The target is antibiotic biosynthesis monooxygenase from Actinomycetes.

Target sequence: MYVCVNRIRVIGSTEEYERVYREGSDFMATLPGHVRHKLLRSQREPAVYFSVAEWTDAESYRRMCEVPKVREIFDQVSDIIELENHECLIAYQGE

Starting antibody Fv, with heavy (HC) and light (LC) chains each numbered sequentially: VH: QVQLVQSGGEVKKPGASVKVSCKASGYTYGLRGVSWVRQAPGQGLEWMGWINANEGLIKYAQKVQGRVSMTIDTHTSTANMELRSLRSDDTAVYYCAKLNGFIIGGFYFLDIAVWGQGTTVTVSS VL: DVVMTQSPLSLPVTLGQPASISCRSSQSLVDRSGLNSLSWFQQRPGQSPRRLIYKVSKRASGVPDRFSGSGSGTDFTLKISRVEAEDVGVYYCMQNLQGLYTFGGGTKVEIK

Predicted starting complex, target first:
């Protein structure tokens, strides 16, 4: 399991960002190796989000990043967000 | 609304160094990326380099490689550019500009967006 | 280094008429996924530059829809459908292939 965690600061419209995220995650869900996505609103920091995306392996994540339509989705938000990307493996998972 | 406010103009002699500051205001996340561009009198824009604190990456234009250093303090939202061994053809207006976007999956989604007001550096003997 | 060549260097225009600025790169700006990346900036007299267009054809926030960008590979165009007095200034294209930026030499737009 390959988990991508992003901290996102929206510097444009949060409504626009959430709309693009939903459309983008719907498309990414059609790609091989997608498991699930969540977009979380910070309750402490206004206009801050965390995304958690699970992929079966690093290779499926890399293939997703190379898809032209995924690249276009990233382009839609490149001007309205700042993003800190973390590619992770699960160190512990409780019940 | 983000603003970039630069340090005041400077007059320097050949061989000296100059340090231009760039501070973001109206921005609570902290300045994470800055590009530097200069414009000699009556001339076009010339890219000097950028720094991206999120990736820990710096790129310099070849023309200034070896003479330039760029830093960013994300806690104070302050970027600095230092140009050493000044020559008369370094006389220019120096702009900082916010580096928008991110690097993901090995792809560069970076561009130059909000610009500072410019800092005039005059190098004369 | 990628060299960006703009034409014309000076463009006198009549208010309300269209204007077109060309930008040509010394090598293809197509990345490994087949997408181009080129930006256009406007510098009004006495002001800092501002971004007009990025990713060839996307208008930056607050840019009027009379500005449009097009092109691919090595040839790119900025068009103003109806020139207004506030459009006076110098226009620059910029490539950002692989995070290394190069500006064109600029095109000065003036009202005649």
């Amino acid at each position: 399991m390959y988990v991508c965690v992003n901290r996102i600061r929206v510097i444009g419209s949060t409504e626009e960002y959430e709309r693009v995220y939903r459309e983008g995650s719907d498309f990414m869900a059609t790609l091989p190796g997608h498991v699930r996505h969540k977009l979380l609103r910070s309750q402490r920091e206004p206009a801050v989000y965390f995304s958690v995306a699970e992929w079966t392996d690093a290779e499926s994540y890399r293939r997703m990043c190379e898809v032209p339509k995924v690249r276009e989705i990233f382009d839609q938000v490149s001007d309205i967000i700042e993003l800190e990307n973390h590619e992770c493996l699960i160190a512990y998972q409780g019940e | 609304q983000v603003q970039l406010v630069q340090s005041g103009g400077e007059v320097k002699k050949p061989g000296a160094s100059v340090k231009v500051s760039c501070k973001a205001s109206g921005y609570t996340y902290g300045l994470r990326g800055v590009s530097w561009v200069r414009q000699a009198p009556g001339q076009g824009l010339e890219w000097m380099g950028w720094i991206n604190a999120n990736e820990g990456l710096i790129k310099y234009a070849q023309k200034v490689q070896g003479r330039v250093s760029m830093t960013i303090d994300t806690h104070t939202s302050t970027a600095n550019m230092e140009l050493r061994s000044l020559r008369s053809d370094d006389t220019a207006v120096y702009y900082c500009a916010k580096l928008n976007g991110f690097i993901i999956g090995g792809f560069y989604f970076l561009d130059i967006a909000v610009w500072g007001q410019g800092t005039t550096v005059t190098v004369s003997s | 280094d990628v060299v960006m060549t703009q034409s014309p260097l000076s463009l006198p225009v009549t208010l309300g008429q269209p204007a077109s600025i060309s930008c040509r790169s010394s090598q293809s700006l197509v990345d490994r996924s087949g997408l181009n990346s080129l930006s256009w900036f406007q510098q009004r007299p006495g002001q800092s530059p501002r971004r007009l267009i990025y990713k060839v054809s996307k208008r930056a926030s607050g840019v009027p829809d009379r500005f449009s960008g097009s092109g691919s590979g090595t040839d790119f165009t900025l068009k103003i459908s109806r020139v207004e007095a506030e459009d006076v200034g110098v226009y620059y294209c910029m490539q950002n292939l692989q995070g290394l930026y190069t500006f064109g030499g600029g095109t000065k737009v003036e009202i005649k």

Every structure and binding outcome described here comes from computation, not from experiment.

## Variant 1

HC F102S + LC L35D scores far below the starting design. HC Phe102, in CDR-H3, lies against target Phe74, Val77, Ser78, Ile81 and Leu83, while LC Leu35, in CDR-L1, rests on target Arg71. The variant has no reliable bound structure. Small polar side chains probably cover these surfaces poorly, though either change could be responsible.

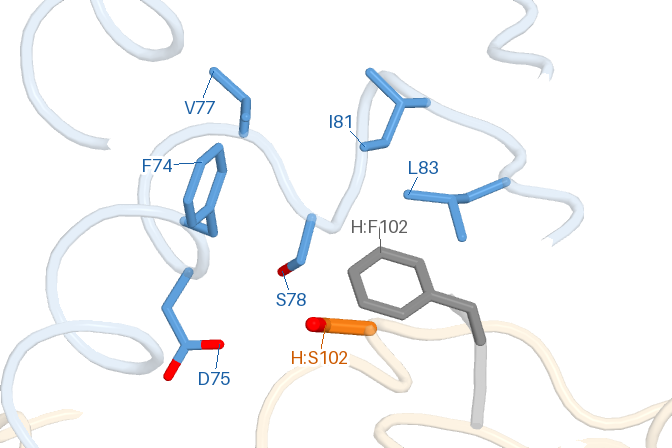
HC F102S near target Phe74, Val77, Ile81 and Leu83, with the old side chain gray, the new one orange and target residues blue. The close-ups each come from a single predicted structure, whose polar contacts are dashed; only those that persist from model to model count as bonds in the text.

## Variant 2

HC T28N + LC R32D is expected to enhance affinity and becomes the best design so far. HC Thr28 grazes target Arg9, whereas asparagine makes no lasting contact. LC Arg32 has no stable partner, and aspartate just reaches target Arg71. Reversing the charge near that arginine may help. So may gains elsewhere, including hydrogen bonds from HC Asn54 and LC Lys55 to the backbones of target Leu83 and Asp75, respectively.

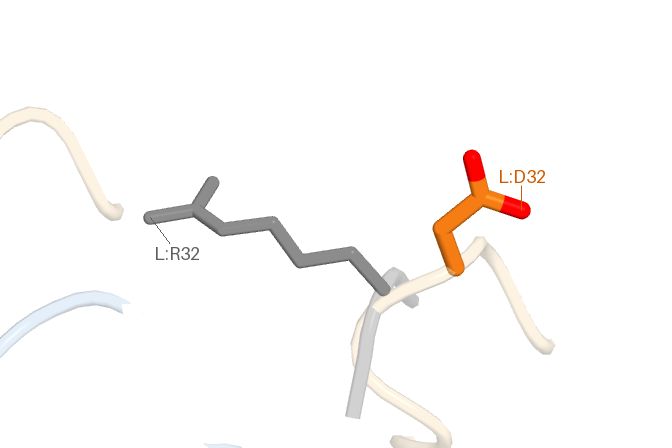
LC R32D, with the old binder overlaid on the new pose and no target residue close enough to draw.

## Variant 3

For HC Y29D + LC K55Q, the predicted effect is strongly negative, and neither change is kept. HC Tyr29, in CDR-H1, leans on target Arg9 and Glu82. LC Lys55, in CDR-L2, forms a salt bridge with target Asp75 and hydrogen bonds to its backbone and to target Ser78. The variant's placement is uncertain, but neutral glutamine cannot keep that salt bridge, a plausible cost.

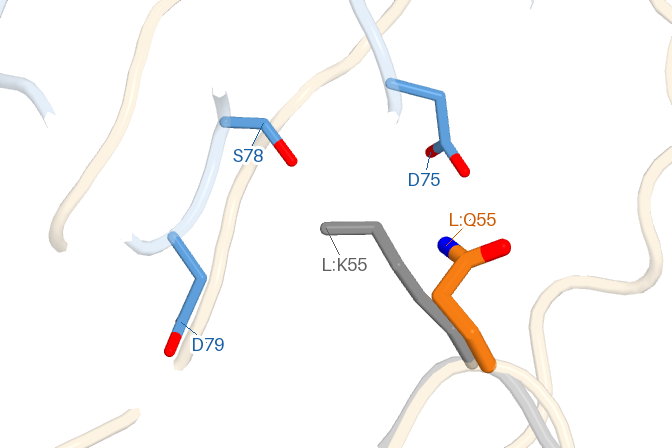
LC K55Q, overlaid on the earlier pose, beside target Asp75, Ser78 and Asp79.

## Variant 4

HC G105L + LC L35S is much less likely to bind, by the model, than the best design so far. HC Gly105 brushes target Cys65, and LC Leu35 covers target Arg71, Glu72 and Asp75. No dependable complex emerges. Leucine may crowd the CDR-H3 loop where glycine fits, or serine may be too short to cover the target helix.

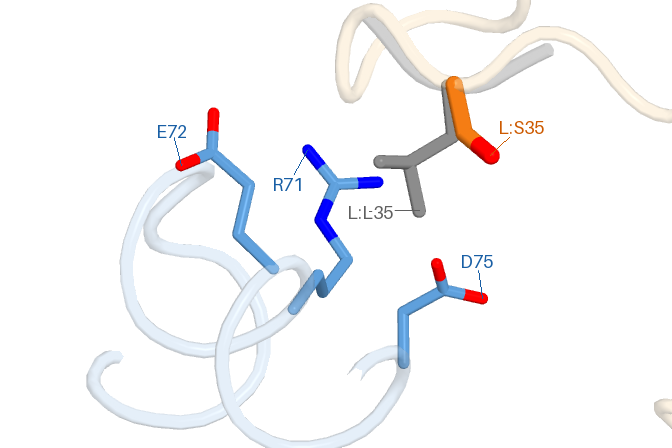
LC L35S, overlaid on the earlier pose, facing target Arg71, Glu72 and Asp75.

## Variant 5

LC D32S + LC S33N scores about level with the best design so far and is not adopted. LC Ser32 gives up a faint contact with target Arg71, while LC Asn33 sits against that arginine as serine does. LC Leu35 also leaves target Arg71, and LC Lys55 loses its hydrogen bond to the target backbone. These contacts appear dispensable here.

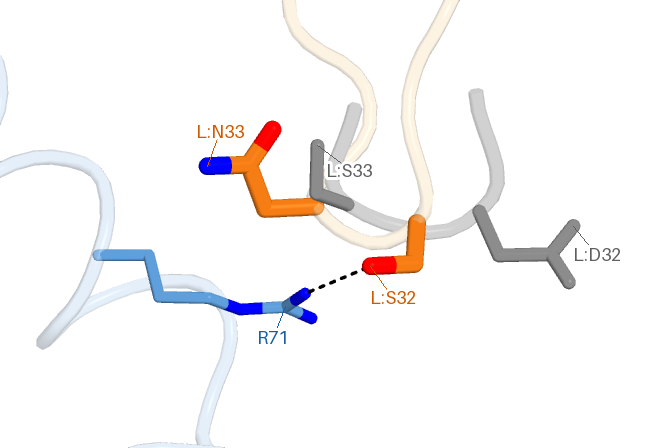
LC D32S + LC S33N beside target Arg71.

## Variant 6

HC Y27T + HC G105T is expected to reduce affinity sharply and is dropped. HC Tyr27 hydrogen bonds to target Glu82, which threonine is probably too short to reach. At HC Gly105, a branched side chain could strain the loop or crowd target Cys65. With paired changes and no trustworthy structure, the cause stays open.

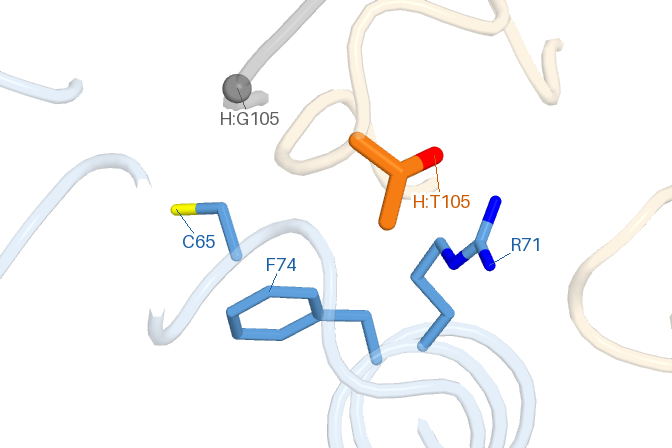
HC G105T, overlaid on the earlier pose, near target Cys65, Arg71 and Phe74.

## Variant 7

LC S33L + LC L35E scores far below the best design so far. Both original residues touch target Arg71, and the model cannot place the variant with confidence. Glutamate might seem a good partner for arginine, but LC Leu35 also contacts target Glu72 and Asp75, which could repel an acid. The bulk of LC Leu33 may also interfere.

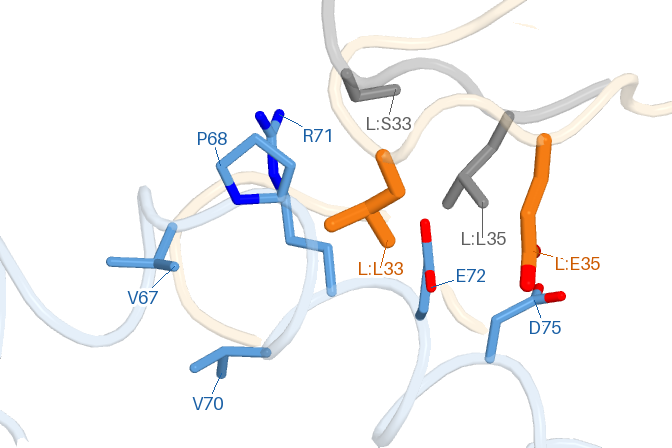
LC S33L + LC L35E, overlaid on the earlier pose, near target Pro68, Arg71, Glu72 and Asp75.

## Variant 8

The predicted effect of HC Y29F + HC F109Y is strongly negative, so the pair is set aside. One change removes a hydroxyl near target Arg9 and Glu82. The other adds one to a CDR-H3 ring lying on target Arg71, Phe74 and Asp75. The variant finds no convincing pose, and the contacts do not explain so large a loss.

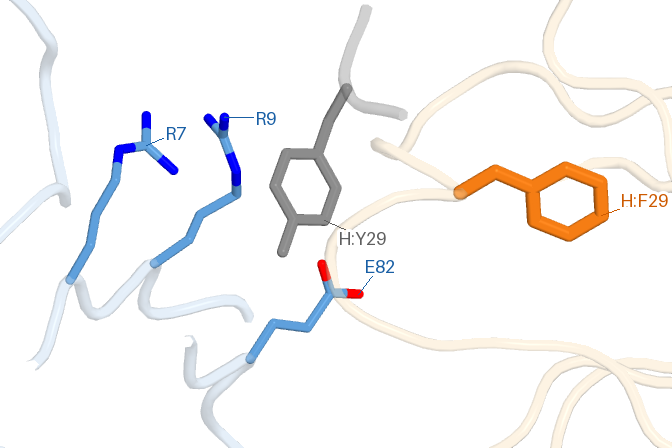
HC Y29F, overlaid on the earlier pose, near target Arg7, Arg9 and Glu82.

## Variant 9

HC Y29D + HC F107H is more likely to bind, by the model, and both changes carry forward. Where tyrosine offers only packing, HC Asp29 forms salt bridges with target Arg7 and Arg9, despite the nearby negative charge of target Glu82. HC His107 loses phenylalanine's contact with target Cys65 but stays against target Glu66 and Arg71, now hydrogen bonding to both.

Either set of polar contacts could supply the gain. HC Y29D also appears in variant 3, which suggests that the loss there comes from LC K55Q or from the combination.

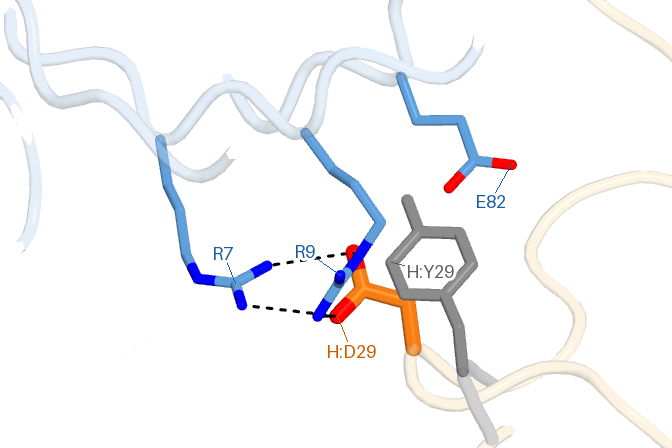
HC Y29D beside target Arg7, Arg9 and Glu82.

## Variant 10

HC E55A + HC F109Y scores above variant 9 and replaces it as the best design so far. HC position 55, in CDR-H2, makes no persistent target contact with either residue. HC Tyr109 preserves the ring's packing and adds a hydrogen bond to target Arg71. Meanwhile, HC Asn54 settles against target Leu83, LC Ser33 loses a hydrogen bond to target Arg71, and LC Leu35 leaves target Glu72.

The new hydroxyl may help, yet the same change belongs to variant 8, so its value may depend on the surrounding sequence.

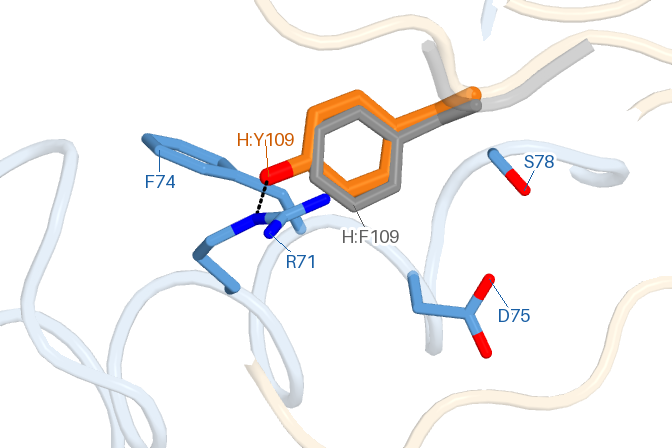
HC F109Y among target Arg71, Phe74, Asp75 and Ser78.

## Variant 11

LC S33A + LC Y101M is expected to enhance affinity further, and both changes are kept. LC Ala33 touches target Pro68 and Arg71 just as serine does, and LC position 101, in CDR-L3, has no regular contact before or after. The benefit may be indirect: LC Asp32 gains a salt bridge with target Arg71, and LC Leu35 returns to target Glu72.

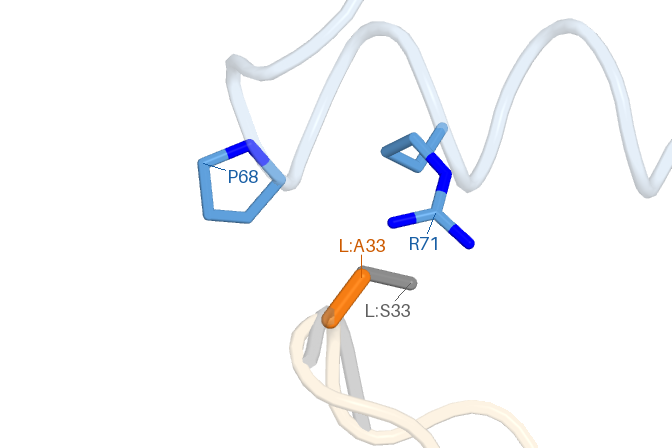
LC S33A next to target Pro68 and Arg71.

## Variant 12

For HC H107F + LC L35I, the predicted effect is roughly neutral, and variant 11 stays in place. Phenylalanine keeps histidine's packing against target Glu66 and Arg71 without its hydrogen bonds. Isoleucine holds target Arg71 and Asp75 but not Glu72.

Hydrogen bonds from CDR-H3 to target Ser78 and Asp79 disappear, while LC Tyr54, Lys55 and Lys58 gain polar contacts with target Asp79. These exchanges may cancel, and HC His107 does not appear essential.

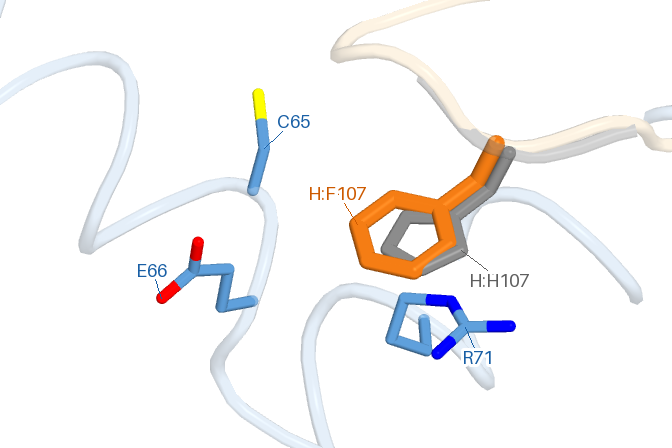
HC H107F near target Cys65, Glu66 and Arg71.

## Variant 13

HC D29F + HC N54F is less likely to bind, by the model, and is not kept. HC Phe29 lies against target Arg7, Arg9 and Glu82 but cannot form aspartate's salt bridges. At HC position 54, contact shifts from target Leu83 and Glu84 to target Glu84, Asn85 and His86. Lost charge pairing is a reasonable explanation, although the shift may contribute.

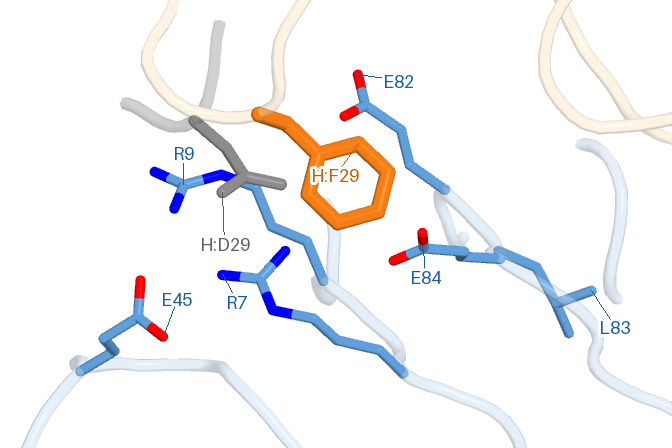
HC D29F near target Arg7, Arg9, Glu45 and Glu82.

## Variant 14

HC N28T + HC I104F is expected to leave affinity about unchanged and is not adopted. HC Thr28 loses asparagine's contact with target Arg9. HC Phe104 retains isoleucine's contacts with target Phe74 and Asn85 and extends to target Cys4, Tyr61 and Cys65. There seems to be room for a ring, but its wider reach brings no net gain in this pair.

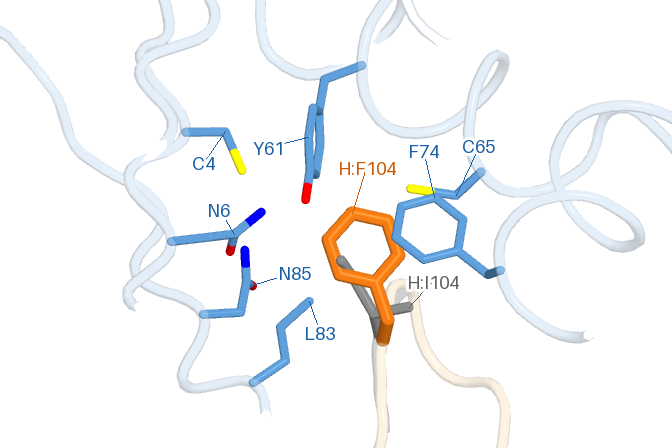
HC I104F among target Cys4, Tyr61, Cys65, Phe74 and Asn85.

## Variant 15

HC F102L + HC Y109R scores below the best design so far. HC Leu102 reaches only target Ser78 and Ile81, giving up target Phe74, Val77 and Leu83. HC Arg109 trades tyrosine's packing and hydrogen bond for a salt bridge with target Asp75. CDR-H3 also loses its hydrogen bonds to target Ser78 and Asp79. New contacts, including hydrogen bonds from HC Asn54, apparently do not make up for removing both rings from target Phe74.

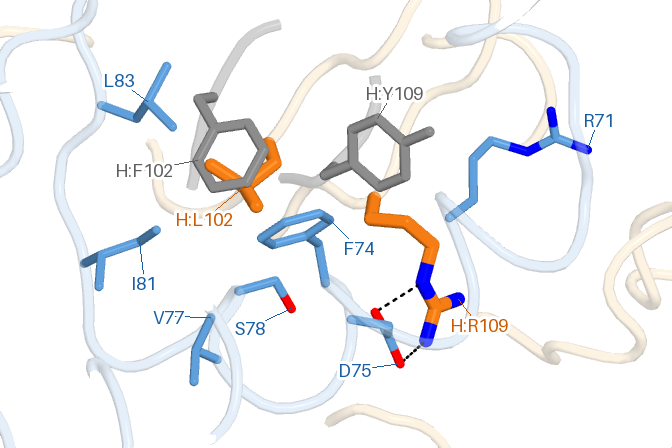
HC F102L + HC Y109R near target Arg71, Phe74, Asp75, Ser78 and Ile81.

## Variant 16

HC N28Y + HC G101H is expected to reduce affinity greatly and is discarded. HC Asn28 rests on target Arg9, and HC Gly101 shares a backbone hydrogen bond with target Ser78. The variant yields no credible bound arrangement. Histidine may obstruct that close backbone approach, or tyrosine may crowd target Arg9.

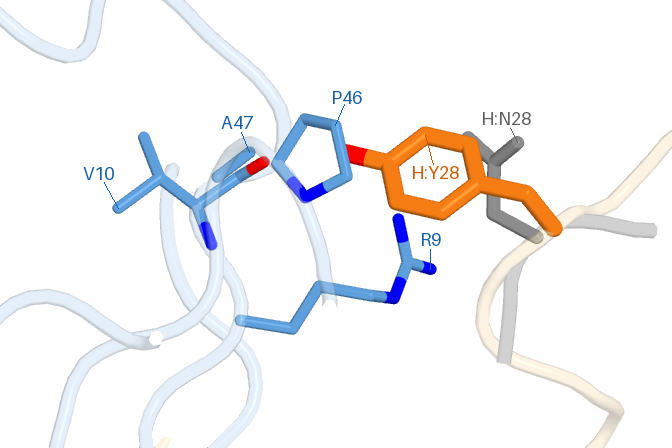
HC N28Y, overlaid on the earlier pose, near target Arg9, Val10, Pro46 and Ala47.

## What the target favors

Variant 11 is the best design overall, scoring far above the start with a confidently predicted interface. It carries HC T28N + Y29D + E55A + F107H + F109Y and LC R32D + S33A + Y101M.

Final sequence: VH: QVQLVQSGGEVKKPGASVKVSCKASGYNDGLRGVSWVRQAPGQGLEWMGWINANAGLIKYAQKVQGRVSMTIDTHTSTANMELRSLRSDDTAVYYCAKLNGFIIGGHYYLDIAVWGQGTTVTVSS VL: DVVMTQSPLSLPVTLGQPASISCRSSQSLVDDAGLNSLSWFQQRPGQSPRRLIYKVSKRASGVPDRFSGSGSGTDFTLKISRVEAEDVGVYYCMQNLQGLMTFGGGTKVEIK

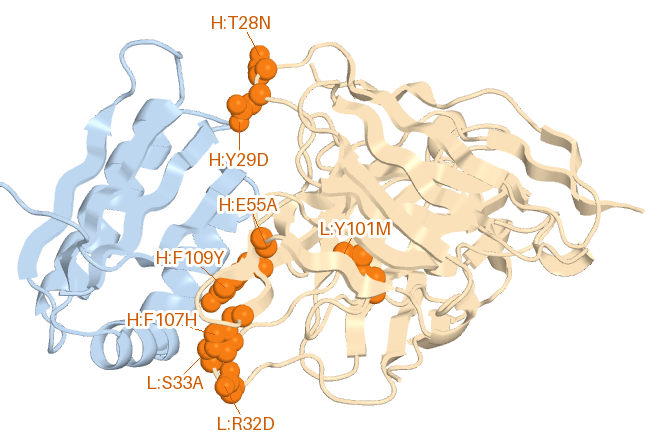
The final complex, with the target pale blue, the binder pale orange and side chains that differ from the start as orange spheres.

The predictions favor a hydrophobic CDR-H3 core around target Phe74, with aromatic rings at HC 102 and 109 and isoleucine or phenylalanine at HC 104. Histidine or phenylalanine fits at HC 107.

Around that core they favor complementary charges. HC Asp29 meets target Arg7 and Arg9, and LC Asp31 and Asp32 meet target Arg71. LC Lys55, LC Arg51, HC Lys98 and HC Arg32 pair with target Asp75, Asp79, Glu82 and Glu84, respectively. A small residue suits LC 33, and an aliphatic one suits LC 35.

Because the changes come in pairs, each warning is an inference. The predictions argue against replacing the glycines at HC 101 and 105, removing the rings at HC 27, 102 or 109, neutralizing LC Lys55, or putting a polar or acidic side chain at LC 35.